The binder, a nanobody, covers a mostly helical surface on a sensory transduction histidine kinase from Rhodopirellula maiorica, along with some loop residues near the start of the target chain. The sequence shown may be one domain of that protein. Every structure and binding outcome here is a computational prediction, and none comes from an assay.

Target: MPLDDREFCEIIIDFVRRLDPQIAEMRRLVTASATNELIELAHWLKGAGGTVGYSEFTSPSSALVDAARSGSMTECEKCVDAIASIRQRLVVPVLE

Starting nanobody: EVQLVESGGGLVQAGGSLRLSCVASGILLEDSYMAWYRQPPGNERDWVATIAHRGTRLADSVKGRFTVSRDNAKNTLYLQMNSLEPEDTATYYCWDIFNDIWGQGTLVTVSS

Folding the sequences together gives this model.
Amino acid sequence: MPLDDREFCEIIIDFVRRLDPQIAEMRRLVTASATNELIELAHWLKGAGGTVGYSEFTSPSSALVDAARSGSMTECEKCVDAIASIRQRLVVPVLE
Amino acid sequence: EVQLVESGGGLVQAGGSLRLSCVASGILLEDSYMAWYRQPPGNERDWVATIAHRGTRLADSVKGRFTVSRDNAKNTLYLQMNSLEPEDTATYYCWDIFNDIWGQGTLVTVSS
Repeated sequence: MPLDDREFCEIIIDFVRRLDPQIAEMRRLVTASATNELIELAHWLKGAGGTVGYSEFTSPSSALVDAARSGSMTECEKCVDAIASIRQRLVVPVLE
Repeated sequence: EVQLVESGGGLVQAGGSLRLSCVASGILLEDSYMAWYRQPPGNERDWVATIAHRGTRLADSVKGRFTVSRDNAKNTLYLQMNSLEPEDTATYYCWDIFNDIWGQGTLVTVSS
């Protein structure tokens, strides 16, 4: 990581702070069967997670896109649960 | 009302250089987290660079050949691409990560 990892920690912290409301929005979209919006949010998580260095989100986000395209809200819910589980296990840098 | 417009793409010989621009409106780039992505023909979008407020990161495949910069007065993000290879052929996109806004892309074709 160039310069100082501290400078890049801010984007990571901001990503994690945004992730909690985005997971809540995913659950709302599953309940509403809002397939297109769910696909958009899954694509965002795949890209943003990878961009900030949390590749753990790639597989369940891709699975969520596939599930939403197939119309299976039961599978979408399982994918969102997997995403939420990853979030609960994250180790987040602390700025002082 | 946020818009990102990429430009500067084109046809270039291997070993050549191009500079891409991403002009933003509706946001201030200095307050944003930005990325460059590229999509080779028939493939998914690949990460190229991340531009945080003070720091940048580049993908290993372009490190040493590409650099990123921005001009806050012009609200413009740049990607300087040197030593281009045919494998760099792609449509290049800028992305406002947290607003989730993509530009329309600019095509770069590198011929041997």

Residues are numbered sequentially along each chain, without antibody numbering. At the start, the binder's Y33 in CDR1 hydrogen bonds to target D14, and its CDR2 lies against target P2, E7, F8 and E10. CDR3 spans target I11, D14, F15, R18, W44, G47, A48 and T51. Each step changes binder residues in the incumbent, the best design so far, and is compared with it.

Q: What happens with R54Y/I97M, in CDR2 and CDR3?

A: Predicted affinity decreases sharply, so the starting design stays. Binder R54 forms a salt bridge with target E10, which tyrosine cannot do, and I97 rests on target A48 and T51, where flexible methionine may fit less well. The variant cannot be placed reliably, so both explanations are inferences.

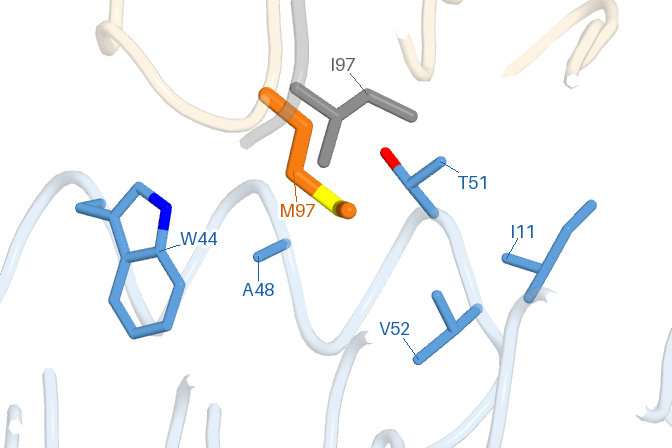
I97M is shown near target W44, A48 and T51, with the old side chain gray, the new one orange and target residues blue. Here and below, any dashes link polar atoms that lie close in one sampled model; the description keeps to bonds found in a majority of the models.

Q: How does R57Q/F98L, in CDR2 and CDR3, fare?

A: The predicted effect is positive, and this becomes the incumbent. Binder R57 lies against target P2 and F8, whereas Q57 only grazes target L3. L98 gives up phenylalanine's side-chain contacts with target I11 and R18 but keeps D14, F15 and the backbone hydrogen bond to R18. Leucine may fit more comfortably, though the diminished contacts do not explain the gain.

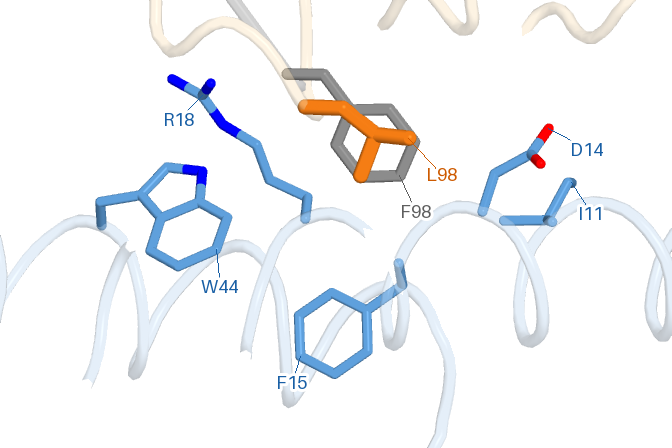
F98L is shown with target I11, D14, F15 and R18.

Q: What follows from T56W in CDR2 with W95Q/D100I in CDR3?

A: The step is predicted to be severely damaging and is dropped. Binder W56 keeps its backbone bonds to target M1 and L3 and leans on M1 and P2, but loses threonine's additional hydrogen bond to M1. Q95 abandons tryptophan's contacts with target G47 and A48. Placing I100 against target L41 and W44, and bonding binder N99 to target R18, apparently cannot compensate.

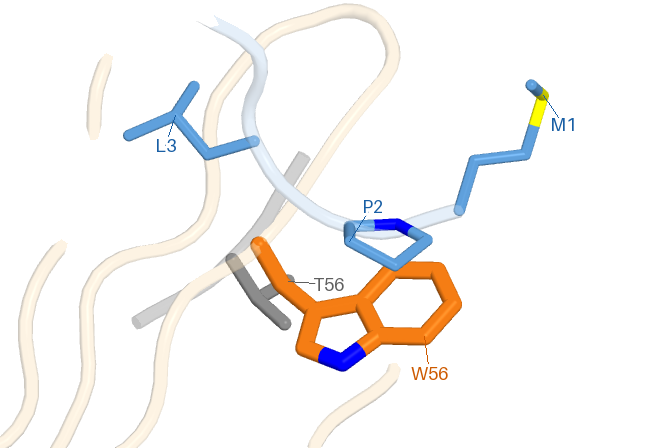
T56W is shown beside target M1, P2 and L3.

Q: What does W95L/N99D do in CDR3?

A: Predicted affinity increases, and both changes are carried forward. Binder N99 only brushes target R18, while negatively charged D99 forms a salt bridge with it, a plausible source of the gain. L95 leaves target G47 and A48 and just reaches T51.

The pose also shifts. Binder I97 meets target I11, the L98 backbone bonds to target W44, and D100 meets target G47. Hydrogen bonds are lost from binder Y37 to target T51 and from the binder's H53 and R54 backbone to target E7.

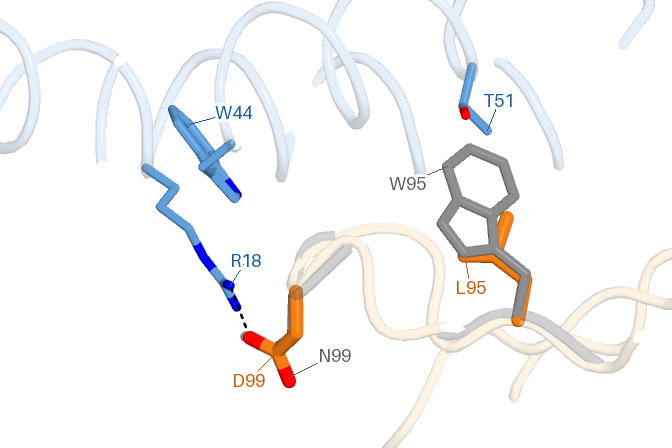
W95L/N99D is shown with target R18, W44 and T51, the old binder laid onto the new pose.

Q: How does Q57E/L98N, in CDR2 and CDR3, compare?

A: The predicted effect is strongly negative, and the incumbent holds. No dependable pose emerges. Binder Q57 now lies on target F8, so glutamate would bring negative charge near the target's acidic D5 and E7. Polar asparagine is probably a poor substitute for L98 against target F15.

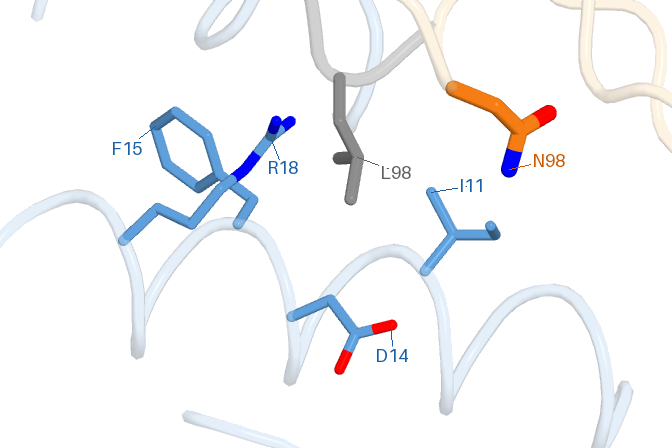
L98N is shown with target I11, D14, F15 and R18.

Q: What comes of T50S/R54K in CDR2?

A: The pair is predicted to be tolerated, with no clear gain, and is not kept. Binder S50 touches target F8 as threonine does. K54 loses the salt bridge to target E10 and merely skims E7, while binder A52 and I97 pick up target F8 and M1. The bridge seems dispensable, or these contacts offset it.

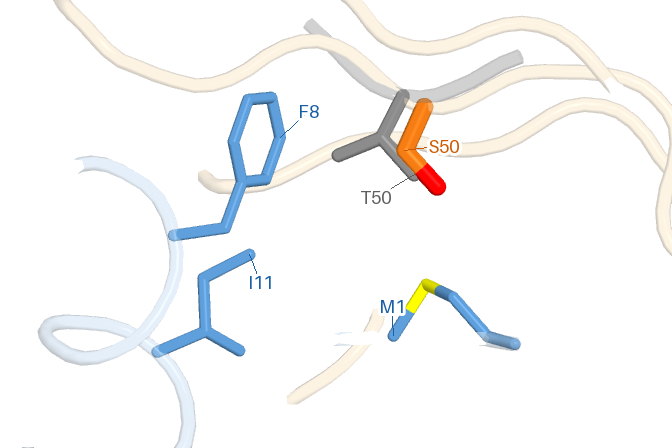
T50S is shown near target M1, F8 and I11.

Q: What about Y33F/T56M/D99Q, across all three CDRs?

A: Predicted affinity decreases steeply, and the incumbent remains. The binding arrangement is unresolved, but F33 lacks the hydroxyl for tyrosine's bond to target D14, and neutral Q99 cannot form a salt bridge with target R18. Binder T56 has no stable contact by now, so those polar losses are likelier causes.

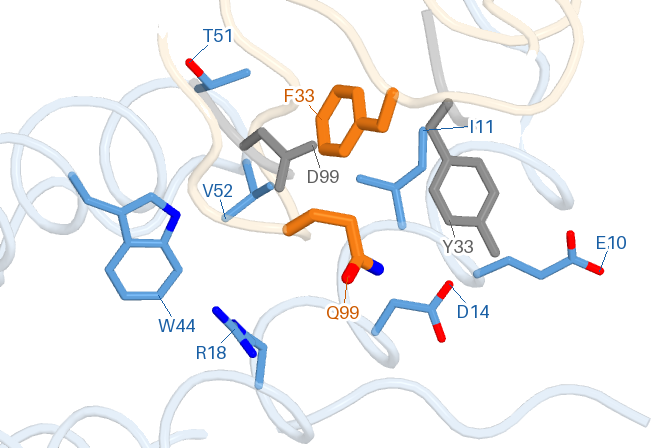
Y33F/D99Q is shown with target E10, I11, D14 and R18.

Q: What results from G55T in CDR2 with D99P/D100E in CDR3?

A: This combination is predicted to be highly damaging and is discarded, with no trustworthy pose. Proline removes the charge that pairs binder D99 with target R18 and constrains the loop. Glutamate lengthens the side chain lying against target G47 and A48, and threonine restricts a glycine position that hardly reaches target E7. Any of these could contribute.

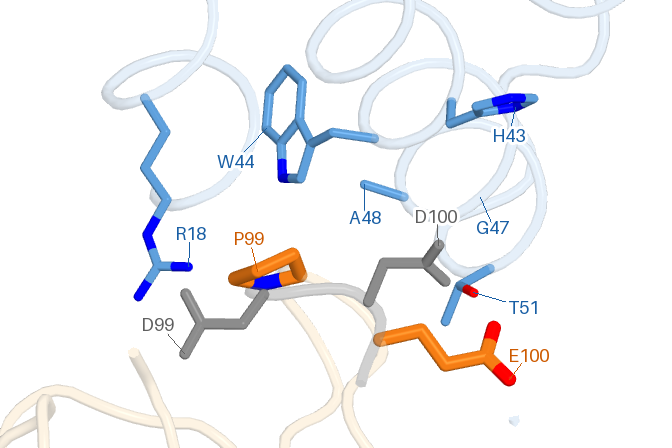
D99P/D100E is shown with target R18, W44, G47 and A48.

Q: How does T50F/G55N in CDR2 turn out?

A: The predicted effect is heavily negative, so neither change stays. Binder F50 extends threonine's contact with target F8 to M1 and I11, and N55 turns a glancing contact with target E7 into a hydrogen bond. The contacts do not account for the loss, although the ring may be too bulky at position 50.

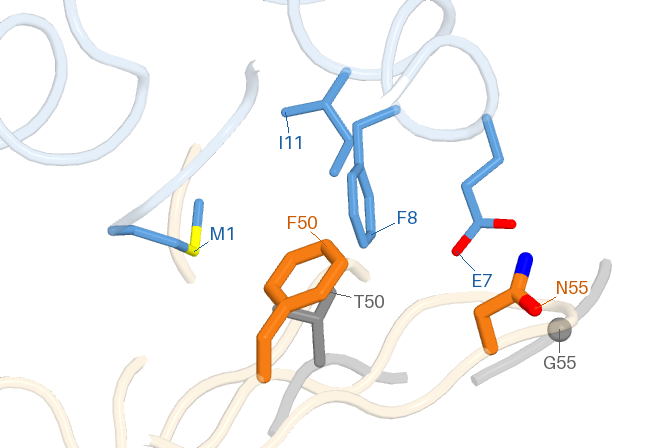
T50F/G55N is shown with target M1, E7, F8 and I11.

Q: What does Y33K in CDR1 do alongside L95P/L98P in CDR3?

A: Predicted affinity decreases greatly, leaving the incumbent in place. The variant has no reliable placement. Lysine removes the binder ring that covers target I11 and D14. The prolines may distort CDR3, where L95 lightly touches target T51 and L98 makes backbone bonds to target R18 and W44. Proline has no backbone NH to donate.

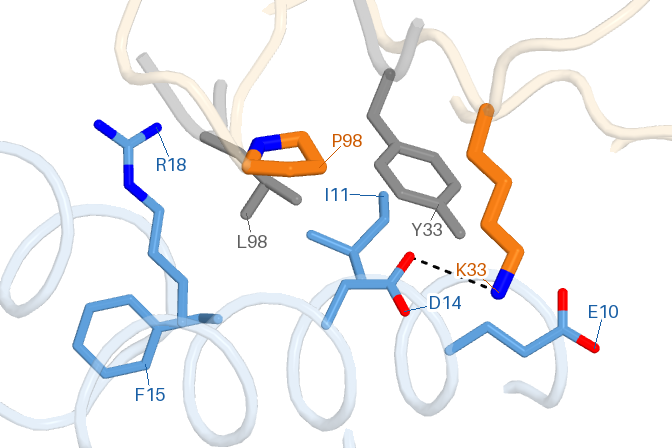
Y33K/L98P is shown with target I11, D14, F15 and R18.

Q: What is the effect of R54A/D100T, in CDR2 and CDR3?

A: The step is predicted to be very damaging and is set aside. Binder A54 loses the salt bridge to target E10, while T100 keeps target G47 and A48 and adds W44. Binder Y33 gains target E10, and binder A52 and L98 gain target I11. Since step 6 tolerates losing that bridge, the contacts leave the drop unexplained.

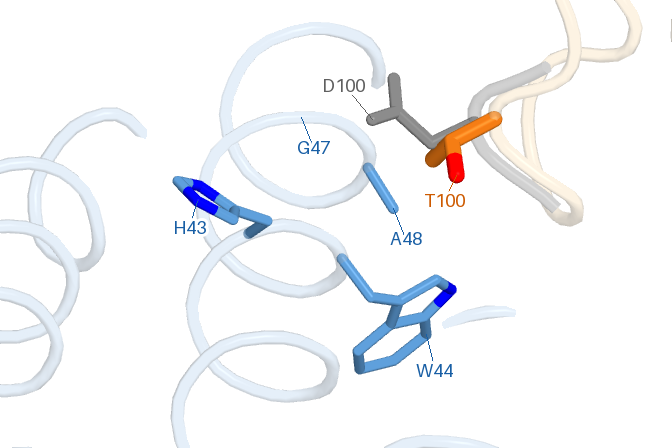
D100T is shown with target H43, W44, G47 and A48.

Q: What happens when CDR2 takes T50V/G55R/Q57K?

A: The trio is predicted to be advantageous and forms the new incumbent. Binder V50, shaped like threonine but nonpolar, adds target M1 and P2 to its F8 contact. R55 lies along target E7 and F8, which glycine scarcely reaches. K57 keeps F8 and adds target P2 and a salt bridge with D5.

Binder A52 also gains target F8 and I11, and Y33 gains target E10, while binder R54 loses its bridge to E10. Nonpolar contact flanked by positive charge plausibly suits this hydrophobic patch with its acidic rim, but no single change can be credited.

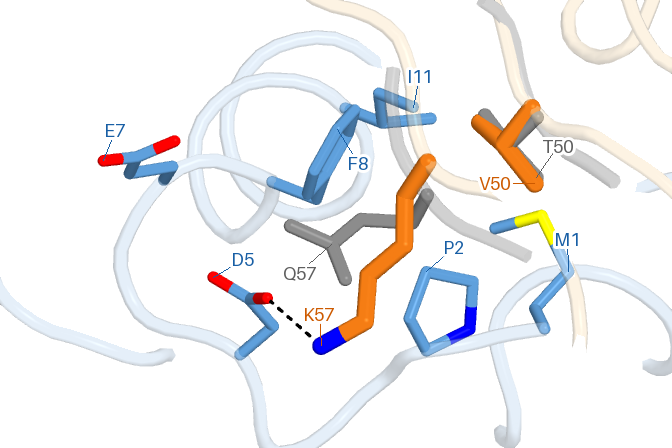
T50V/Q57K is shown with target M1, P2, D5 and F8.

Q: Where does A52V/K57R in CDR2 lead?

A: Predicted affinity is essentially unchanged, and the incumbent stays. Binder R57 reproduces lysine's contacts with target P2 and F8 and its bridge to D5, suggesting that either positive side chain serves. V52 adds target E10 to F8 and I11, and binder Y33 gains a hydrogen bond to E10, without evident benefit.

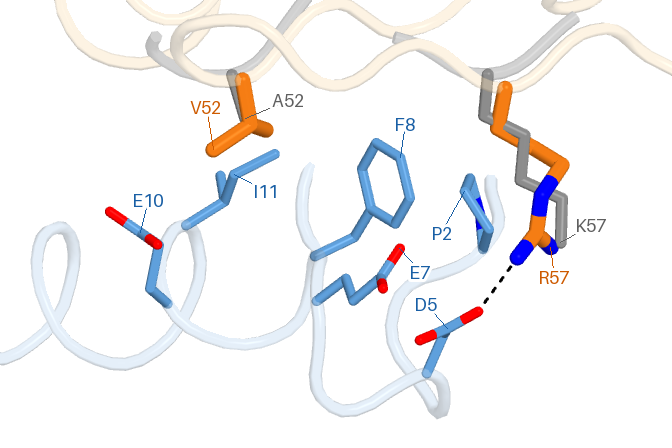
A52V/K57R is shown with target P2, D5, F8, E10 and I11.

Q: How does CDR3 respond to L98F/D100Q?

A: Predicted affinity decreases substantially, and the pair is rejected. Binder F98 spreads onto target I11 and R18 but loses the backbone bond to R18. Its neighbor I97 moves from target I11 to T51, and binder V50 loses target P2. Q100 keeps aspartate's contacts with target G47 and A48. The ring may be displacing the loop, though the lost charge could also matter.

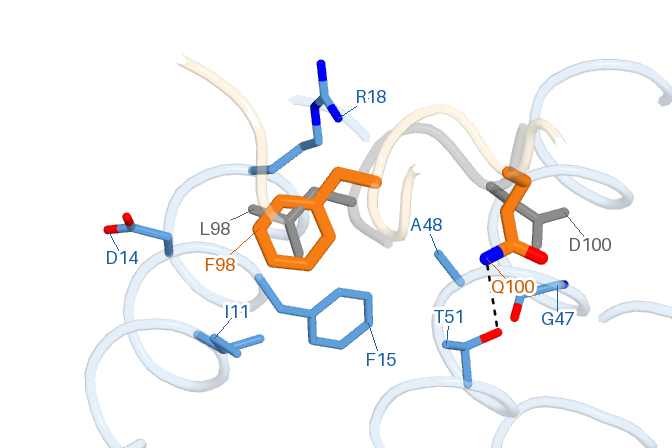
L98F/D100Q is shown with target I11, F15, R18, G47 and A48.

Q: What does I97L/L98Y in CDR3 bring?

A: A large negative effect is predicted, so the incumbent continues. No convincing complex emerges. Leucine alters the branching of the binder side chain resting on target I11, and tyrosine puts a ring where L98 meets target D14 and F15. Crowding is a reasonable guess.

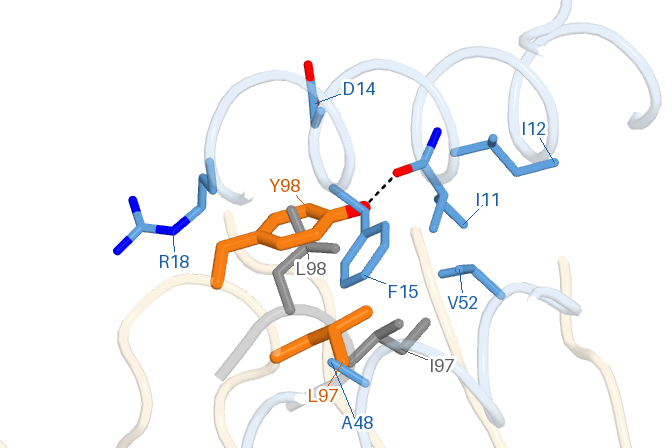
I97L/L98Y is shown with target I11, D14, F15 and R18.

Q: And L95I/L98W, also in CDR3?

A: These changes are predicted to be deeply damaging and are not retained. The pose is uncertain. Binder L95 has only marginal contact with target T51, so suspicion falls more on tryptophan, which may be too large for leucine's place against target D14 and F15.

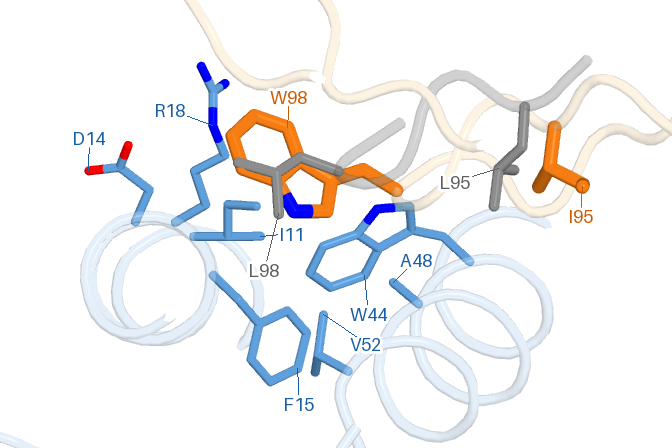
L95I/L98W is shown with target D14, F15, R18 and W44.

Q: What is the outcome of Y33F/L98F, in CDR1 and CDR3?

A: Predicted affinity decreases by a wide margin, and the incumbent is unchanged. The variant cannot be positioned with confidence. It removes binder Y33's hydroxyl and enlarges L98, so it probably disturbs the hold on target D14, which both residues touch.

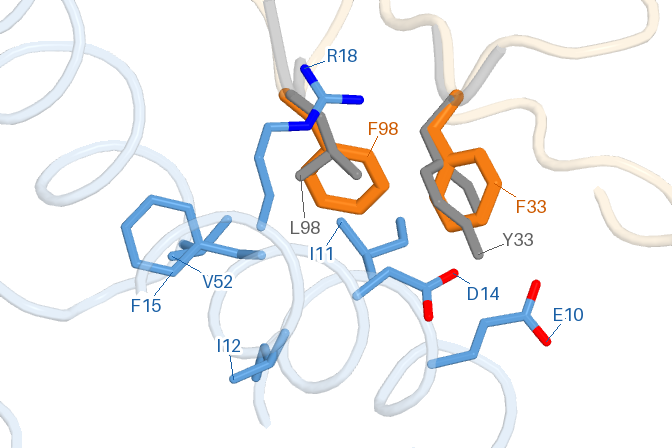
Y33F/L98F is shown with target I11, D14 and F15, the variant laid onto the earlier design's pose.

Q: How does Y33F/V50I, in CDR1 and CDR2, perform?

A: The predicted effect is negative, though less severe, and the pair is dropped. Binder F33 still covers target E10, I11 and D14, and I50 matches valine's contacts with target M1, P2 and F8. The visible loss is the hydrogen bond to D14, which suggests that the hydroxyl matters, although isoleucine's extra bulk may contribute.

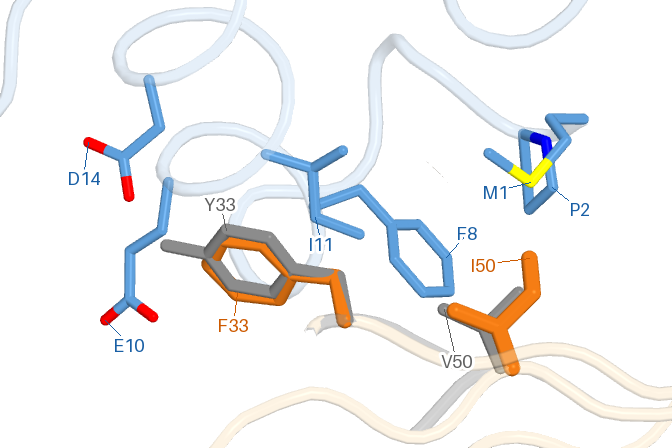
Y33F/V50I is shown with target M1, P2, F8, I11 and D14.

Q: What follows from V50N/L98F, in CDR2 and CDR3?

A: Predicted affinity decreases drastically, and the incumbent stands. Without a credible pose, the cause can only be inferred. Asparagine brings a polar amide to the nonpolar target M1, P2 and F8, while phenylalanine again adds bulk beside target D14 and F15.

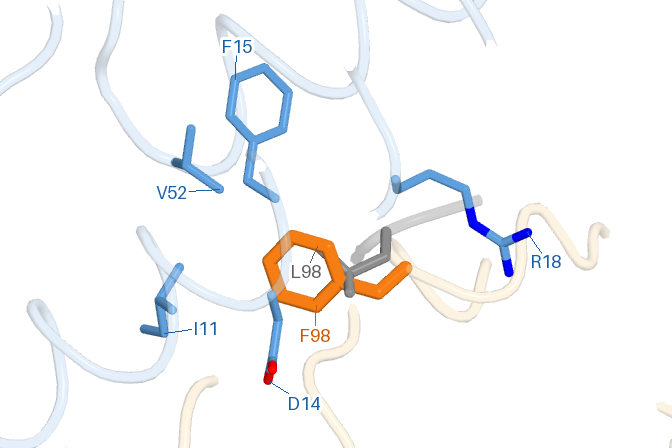
L98F is shown with target I11, D14, F15 and R18.

The best design overall comes from step 12 and differs from the start by T50V/G55R/R57K/W95L/F98L/N99D. Its predicted affinity is far higher, and its interface is modelled with confidence.

Final nanobody: EVQLVESGGGLVQAGGSLRLSCVASGILLEDSYMAWYRQPPGNERDWVAVIAHRRTKLADSVKGRFTVSRDNAKNTLYLQMNSLEPEDTATYYCLDILDDIWGQGTLVTVSS

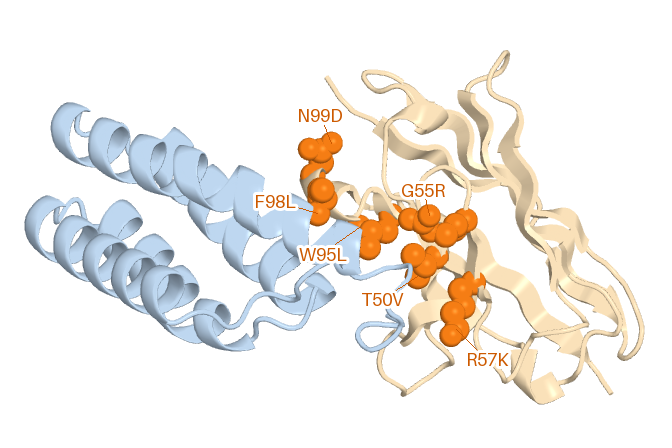
The whole final complex is shown with the target pale blue, the binder pale orange and side chains that differ from the start as orange spheres.

Against target M1, P2 and F8, the predictions favor a compact side chain at binder position 50, preferably valine, with framework W47 and a small residue at 52 alongside. They favor positive charge at the acidic rim: R55 beside target E7, and lysine or arginine at 57 for target D5.

On the helices, they favor binder Y33 with its hydroxyl bonded to target D14, I97 against target I11, and L98 against target D14 and F15, its backbone bonded to R18 and W44. Binder D99 supplies the negative partner for target R18, and D100 lies on target G47 and A48.

The predictions disfavor aromatic rings or asparagine at binder positions 50 and 98, negative charge at 57, prolines in CDR3, and replacing Y33, D99 or D100. Because every step combines changes, these preferences are inferred from patterns, and added contacts alone do not reliably raise predicted affinity.